The starting design was a helical minibinder of 94 residues, modelled against a GFA family protein from Pseudomonadota. All structures and changes in binding described here came from computation rather than experiment.

Target sequence: MRYMGGCHCGNIEIEIDGELTAALSCNCSICSKKGALLWAVPHDRLKVRAVEEPARYLFNNHVIVHRFCAKCGMHPYGEDAAEQPGRSAYVNIRCLEEVDLASVPRVEFDGRSIL

Starting binder sequence: GRILALLRRLEALYNAGKAAIEYYKILGRHSKDPEKVERAKREIREKYEREVDEAVAEIRREARRVPEELGRRVLRRAERIRAELVEKYERELA

Co-folded model of the target and the binder:
């Protein structure tokens, strides 16, 4: 199934091809502040278009790049920093159009402990 | 009815349990502590197998309160869902 979404101001648009069966609720310091619900997909399933390149934020051991719109502050996705086989993207499903968030099962992920 | 709502809850639980192991596999590659990742995977298995067992038991009790054919069909599907999750965990965590 194909999903469309992006930031609030239209700068960043995302398109994902995949099956959304569950979302990850992470307790790490950045995810708890963002309130993000994440969907991990193979990176090649995510297409990003932007008028201005999405801003970057890295913390901890710099393995995940958090991408956000510098104009409106929304965080549509993140991605593994390393460009290698098996690279994942982490889509914030709150930024997707026509997703009934209440219908998506949520998985608690202990990012504080694991990452 | 109630039995179909219970089945939907079991299906959601199954999807969450499958995803939980996959998410720990994907994000666990970034961890500095592989043993902590493996311990978390075992805890995920214990949690979801217990919750699925409880959900199936509730469906079994409700099956006695609905027409026999409906109860039998829903219970058979519930048992298949449980078996699929257990088999997935055995394959991926053994």
């Amino acid at each position: 199934m194909r999903y469309m979404g992006g930031c609030h101001c239209g700068n960043i648009e995302i398109e994902i091809d995949g099956e959304l069966t569950a979302a990850l609720s992470c307790n790490c310091s950045i995810c708890s502040k963002k309130g993000a619900l994440l969907w991990a997909v193979p990176h090649d399933r995510l297409k990003v278009r932007a008028v201005e390149e999405p801003a970057r934020y890295l913390f901890n051991n710099h393995v995940i790049v958090h991408r956000f719109c510098a104009k409106c502050g929304m965080h549509p996705y993140g991605e593994d920093a390393a460009e290698q086989p098996g690279r994942s993207a982490y889509v914030n499903i709150r930024c997707l159009e026509e997703v009934d968030l209440a219908s998506v099962p949520r998985v608690e992920f202990d990012g504080r402990s694991i990452l | 009815g109630r039995i179909l709502a219970l089945l939907r809850r079991l299906e959601a639980l199954y999807n969450a349990g499958k995803a939980a192991i996959e998410y720990y596999k994907i994000l666990g590659r970034h961890s500095k502590d592989p043993e902590k990742v493996e311990r978390a995977k075992r805890e995920i298995r214990e949690k979801y197998e217990r919750e699925v067992d409880e959900a199936v038991a509730e469906i079994r009790r409700e099956a006695r309160r609905v027409p026999e054919e409906l109860g039998r069909r829903v219970l058979r599907r519930a048992e298949r869902i449980r078996a699929e999750l257990v088999e997935k965990y055995e394959r991926e965590l053994a």

The binder lay with its first helix across the target's strands and neighbouring loops. Binder residues A20, Y23, Y24, I26 and L27 covered a largely hydrophobic target surface that included L24, A40, Y90, V107 and F109. Near the end of that helix, R29 and H30 engaged target D80. Beyond it, loop residue S31 and second-helix residues K36 and V37 gathered around target I114. Each variant was made from, and compared with, the best design so far, called the reference.

## Variant 1: Y23R/Y24I/L27A/K36E

The predicted effect of Y23R/Y24I/L27A/K36E on binding was strongly unfavorable. No reliable pose emerged, so the new contacts were unknown. The edits removed two aromatic rings, shortened the leucine that had met target Y90 and F109, and reversed a charge beside target I114. Lost hydrophobic coverage was a plausible cause, though no single edit could be blamed.

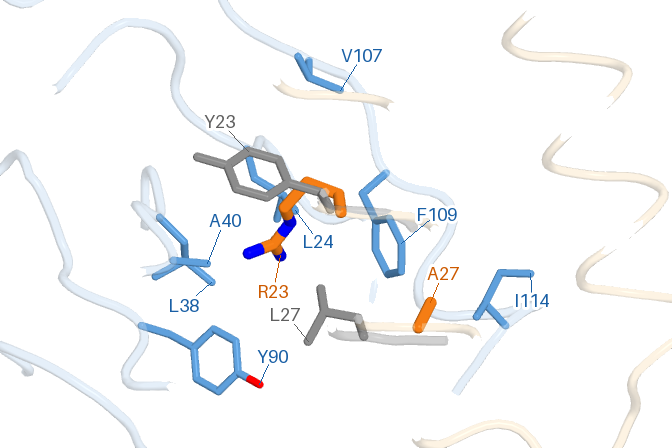
Y23R and L27A laid onto the earlier pose near target L24, Y90 and F109, with old side chains gray, new ones orange and target residues blue. Each close-up shows one of several predicted models, with close polar atoms joined by dashes; the text goes by what most predictions agree on, which may be fewer bonds.

## Variant 2: A12S/Y23H/H30S

Judged against the reference, A12S/Y23H/H30S diminished predicted binding. Position 12 still only grazed target P105. H23 stayed against target L24 and A40, exchanging a hydrogen bond to the A22 backbone for one to A40. S30 bonded through its backbone to target N60 and N61 but gave up V63, I64 and D80, suggesting that serine was too small for that site.

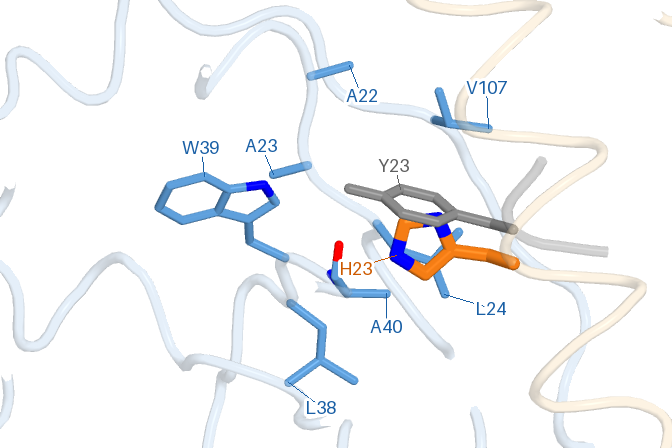
Y23H beside target A22, L24 and A40.

## Variant 3: V37Y

Swapping in V37Y left a design expected to bind more weakly. Valine in the second helix had rested on target I114, whereas tyrosine scarcely reached it. Nearby, binder A40 replaced K36 against I114, and Y24 lost its bond to the target D110 backbone. The bulky ring may have fitted poorly, although the contacts alone did not settle the cause.

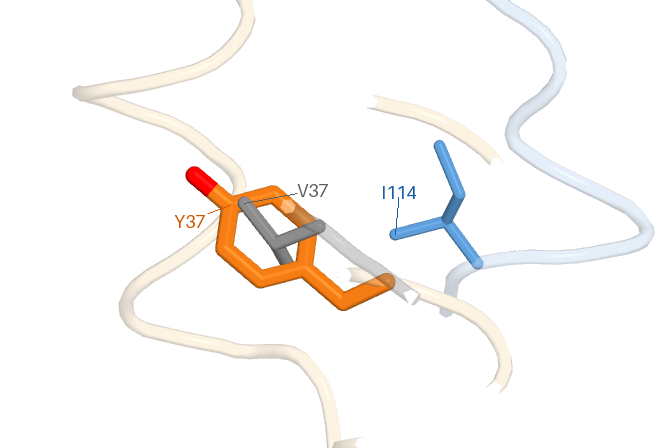
V37Y beside target I114.

## Variant 4: I26V

The computed effect of I26V on binding was negligible. Valine, one carbon smaller, still lay against target Y90 from the first helix, so either branched side chain apparently sufficed. The reference kept isoleucine.

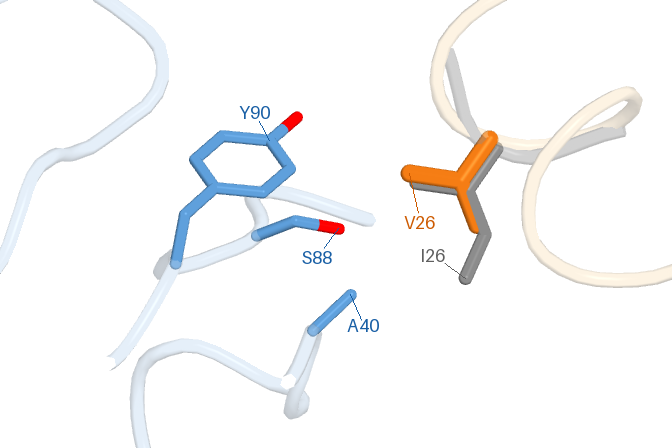
I26V with target A40, S88 and Y90.

## Variant 5: K88Y

Relative to the reference, K88Y conferred essentially no change in predicted binding. Neither residue made a lasting target contact from this third-helix position, which probably explained why exchanging a charge for a ring mattered so little.

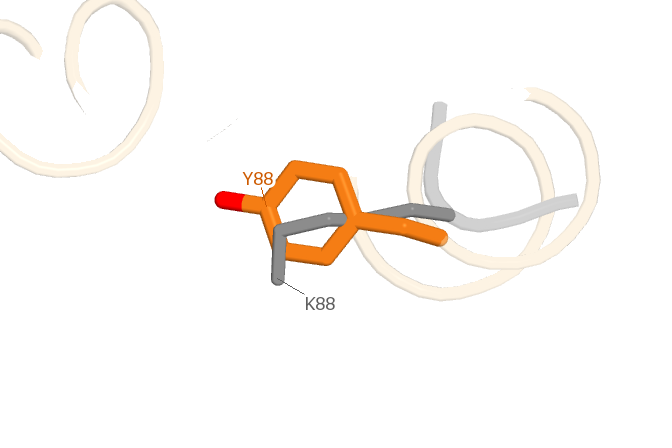
K88Y, with no target residue close enough to be drawn.

## Variant 6: K36H

Introducing K36H left an about equally good binder in the model. Histidine in the second helix touched target S113 and I114 but lacked lysine's hydrogen bond to the S113 backbone. That bond appeared dispensable, and the edit was not retained.

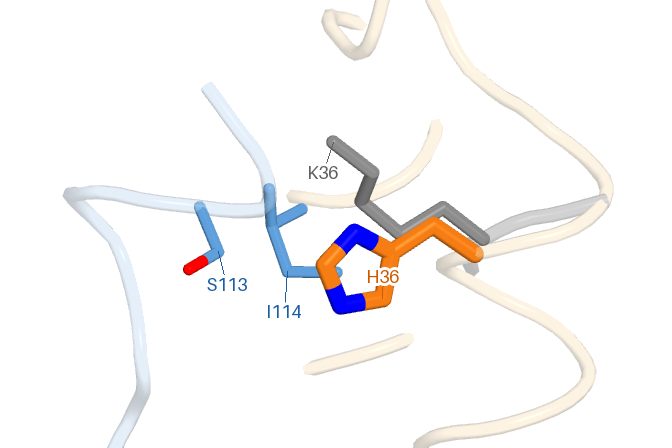
K36H next to target S113 and I114.

## Variant 7: K32R

For K32R, the predicted effect on binding was roughly neutral. The loop lysine had only brushed target N61, while arginine settled against it and hydrogen-bonded to N60. Binder K36 meanwhile lost its bond to target S113. The added polar contact may have done little more than replace bonds to water.

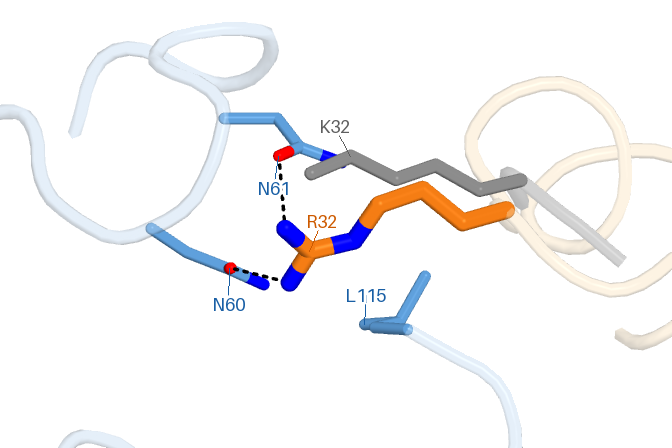
K32R near target N60, N61 and L115.

## Variant 8: A19D

Compared with the reference, A19D made no appreciable difference to modelled binding. Alanine in the first helix had made little contact, whereas aspartate hydrogen-bonded to target T21 and the A22 backbone. The cost of stripping water from a carboxylate may have cancelled this gain.

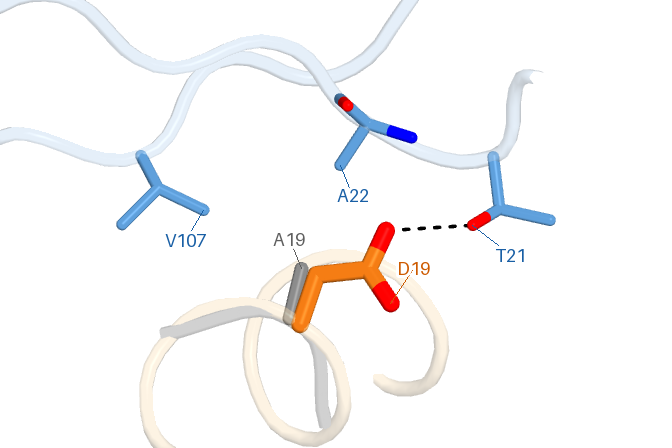
A19D with target T21, A22 and V107.

## Variant 9: Y23W/Y24A/A40N

Swapping in Y23W/Y24A/A40N produced a weaker predicted binder. W23 reached target L38 and Y90, and N40 met target I114, but A24 lost tyrosine's contacts with target F109, D110 and I114. Binder L27 also traded target Y90 for L115. Either the missing ring at 24 or the larger one at 23 could have been responsible. The starting design remained the reference.

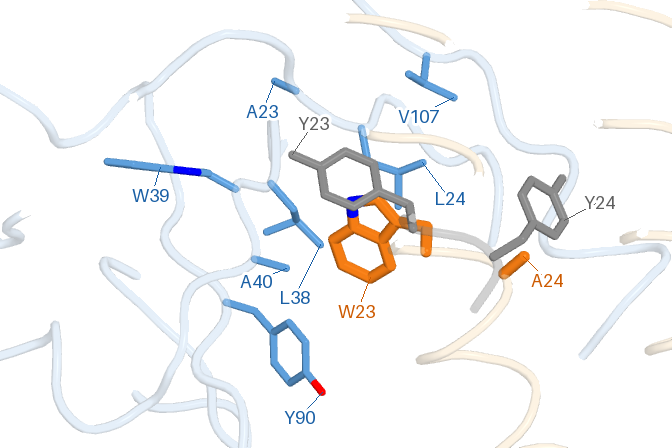
Y23W and Y24A near target L24, L38, A40 and Y90.

## Variant 10: H30Y

The predicted effect of H30Y on binding was favorable. At the end of the first helix, tyrosine preserved histidine's packing against target V63, I64 and D80 and its hydrogen bond to D80, while adding one to Q84. Binder Y23 also gained a bond to the target L38 backbone. The longer phenol seemed to suit this mixed site, offering a ring to the aliphatic residues and a hydroxyl to the polar ones. This variant became the reference.

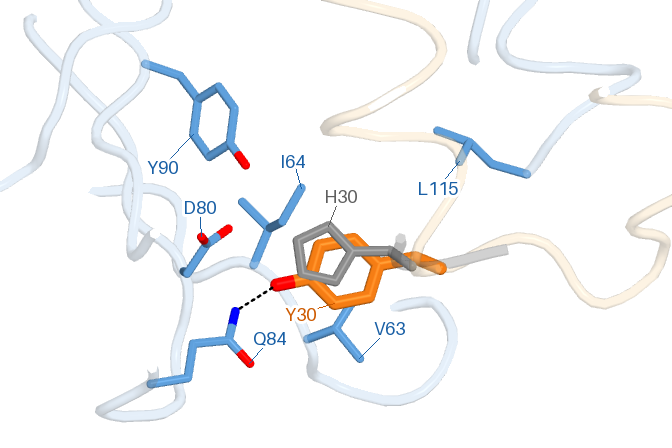
H30Y among target V63, I64, D80 and Q84.

## Variant 11: Y23F/L27M/E46V

Judged against the new reference, Y23F/L27M/E46V improved predicted binding. F23 gave up the bond to target L38 but added Y90 and F109 to its contacts with L24 and A40. M27 retained target Y90 and F109 and extended to I64 and L115. Position 46, in the second helix, had no persistent contact before or after. Fuller packing of the hydrophobic surface was the likely explanation, although no edit was isolated. All three were carried forward.

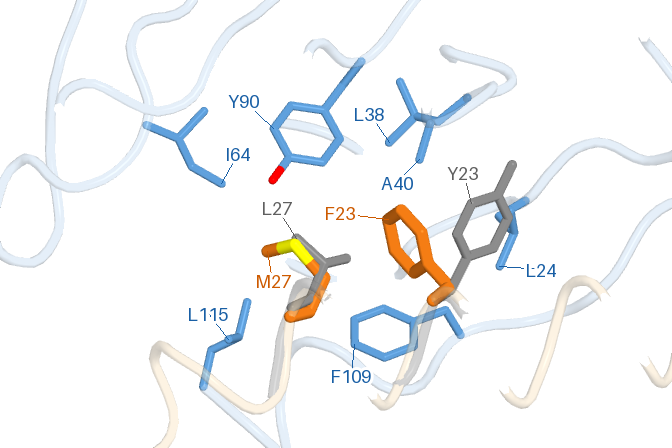
Y23F and L27M with target L24, I64, Y90, F109 and L115.

## Variant 12: N15S/A20T/Y24H/V37E

With N15S/A20T/Y24H/V37E swapped in, the design was expected to bind more weakly. S15 still met target T21, and T20 remained at the margin of target V107. H24 kept only target F109, while binder positions 24, 31, 36 and 37 all lost their packing against target I114. A carboxylate at 37 may have been unwelcome near that hydrophobic residue, but the combined edits left this uncertain.

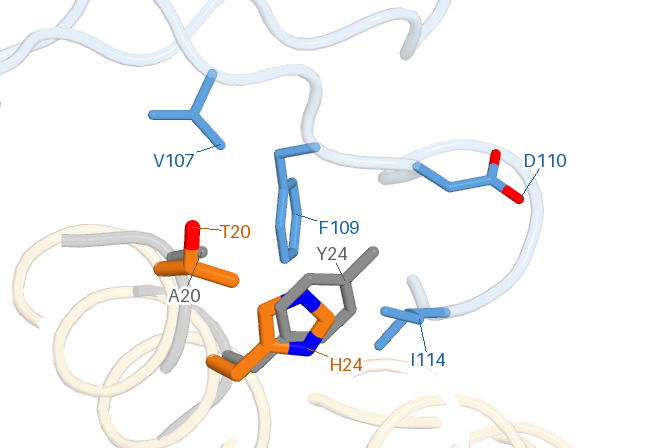
Y24H and A20T near target V107, F109, D110 and I114.

## Variant 13: N15S/Y24R/Y30F/Y48E

The computed effect of N15S/Y24R/Y30F/Y48E on binding was severely unfavorable, and the binder could not be placed with confidence. Arginine replaced the ring that had covered target F109 and I114, F30 lacked a hydroxyl for target D80, and E48 put a charge at a position near target V107. Any of these might have contributed.

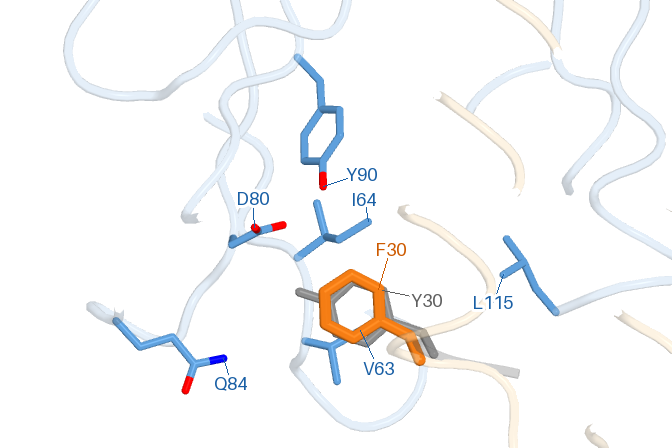
Y30F with target V63, I64, D80 and Q84.

## Variant 14: F23L/R29M/Y30M

Against the reference, F23L/R29M/Y30M greatly diminished predicted binding. There was no dependable pose to inspect. In the reference, R29 formed a salt bridge with target D80 and hydrogen bonds to G86 and Y90, while Y30 also bonded to D80. Methionines could not reproduce that network, and its loss, perhaps compounded by removal of the F23 ring, was a reasonable explanation.

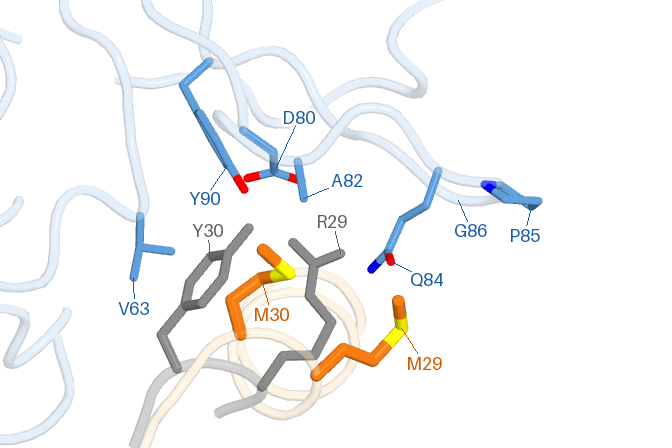
Y30M and R29M near target D80, Q84, G86 and Y90.

## Variant 15: M27F/S31I/K36R/K47R

Introducing M27F/S31I/K36R/K47R left a far weaker binder in the model. F27 kept methionine's partners and added target L24, but binder F23 lost target Y90 and F109, as though the two rings competed for space. I31 lacked serine's bond to the target I114 backbone, R36 no longer leaned on I114, and R47 stayed clear of the interface. Crowding was therefore only one possible cause.

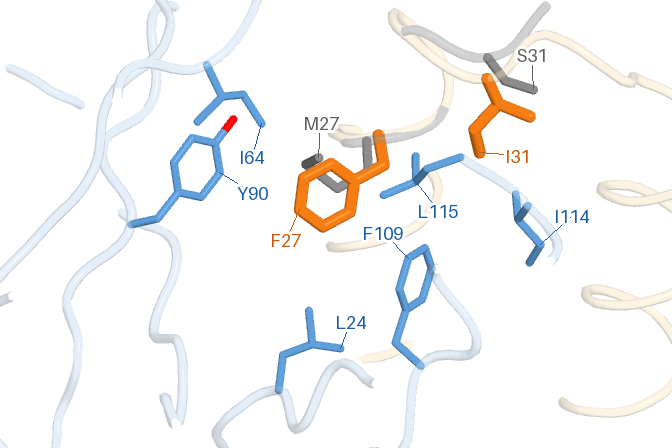
M27F and S31I with target L24, Y90, F109 and I114.

## Variant 16: Y24H

The predicted effect of Y24H alone on binding was close to null. Histidine kept a ring against target F109 but lost I114 and the bond to the D110 backbone, and binder K36 and V37 also slipped off I114. These contacts thus seemed expendable, suggesting that the setback in variant 12 involved its other edits, and that variant 3 suffered from more than lost contacts. Y24 was retained.

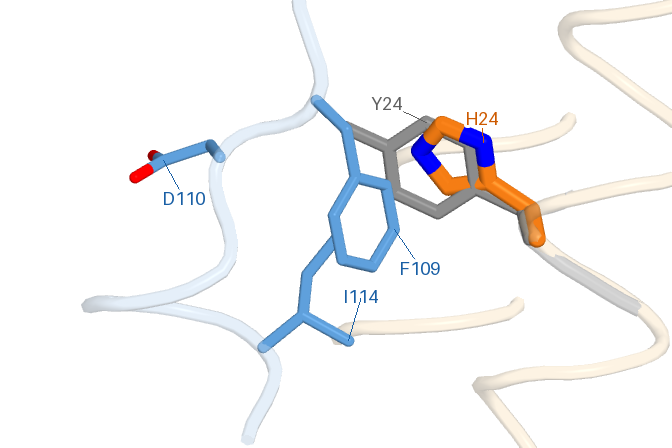
Y24H beside target F109, D110 and I114.

## Variant 17: N15Y/A40K/Y48F/A57R

Judged against the reference, N15Y/A40K/Y48F/A57R conferred improved predicted binding. In the second helix, K40 formed a salt bridge with target D110, where alanine had merely skimmed I114. F48 and binder A20 both closed onto target V107. Y15 rested on target T21 as asparagine had, and R57 made no stable contact. Charge pairing and closer nonpolar packing may both have helped, but their shares could not be separated. All four edits were kept.

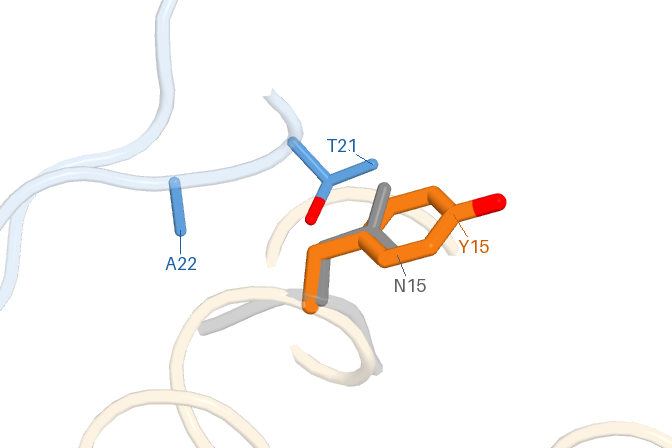
N15Y beside target T21 and A22.

## The final design and the target's preferences

Variant 17 was the best design overall, carrying N15Y/Y23F/L27M/H30Y/A40K/E46V/Y48F/A57R. Its interface was modelled with confidence, and it was predicted to bind far better than the starting design.

Final binder sequence: GRILALLRRLEALYYAGKAAIEFYKIMGRYSKDPEKVERKKREIRVKFEREVDEAVREIRREARRVPEELGRRVLRRAERIRAELVEKYERELA

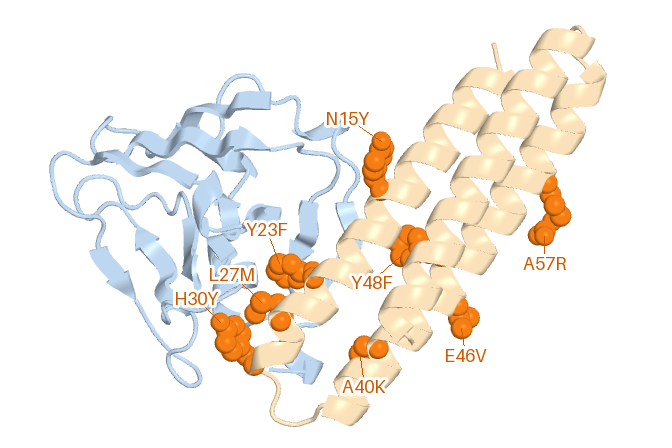
The final complex, with the target pale blue, the binder pale orange and side chains that differ from the start as orange spheres.

The predictions favored a hydrophobic first-helix face over target L24, A40, I64, Y90 and F109. On the binder, this meant phenylalanine at 23 beside a flexible methionine at 27, tyrosine or histidine at 24, and isoleucine or valine at 26. Around target D80 they favored arginine at 29 and tyrosine at 30, the latter being the only improvement traced to a single edit. The best design also placed serine at 31 and valine at 37 against target I114, lysine at 40 opposite target D110, and phenylalanine at 48 on target V107.

Extra hydrogen bonds from binder positions 19 and 32 brought no predicted benefit, and tyrosine at 37 was disfavored. With less certainty, because the edits came in groups, the predictions argued against charges at 23, 24 or 37, very small residues at 24, 27 or 30, a second phenylalanine at 27 beside F23, and removal of the polar groups that engaged target D80.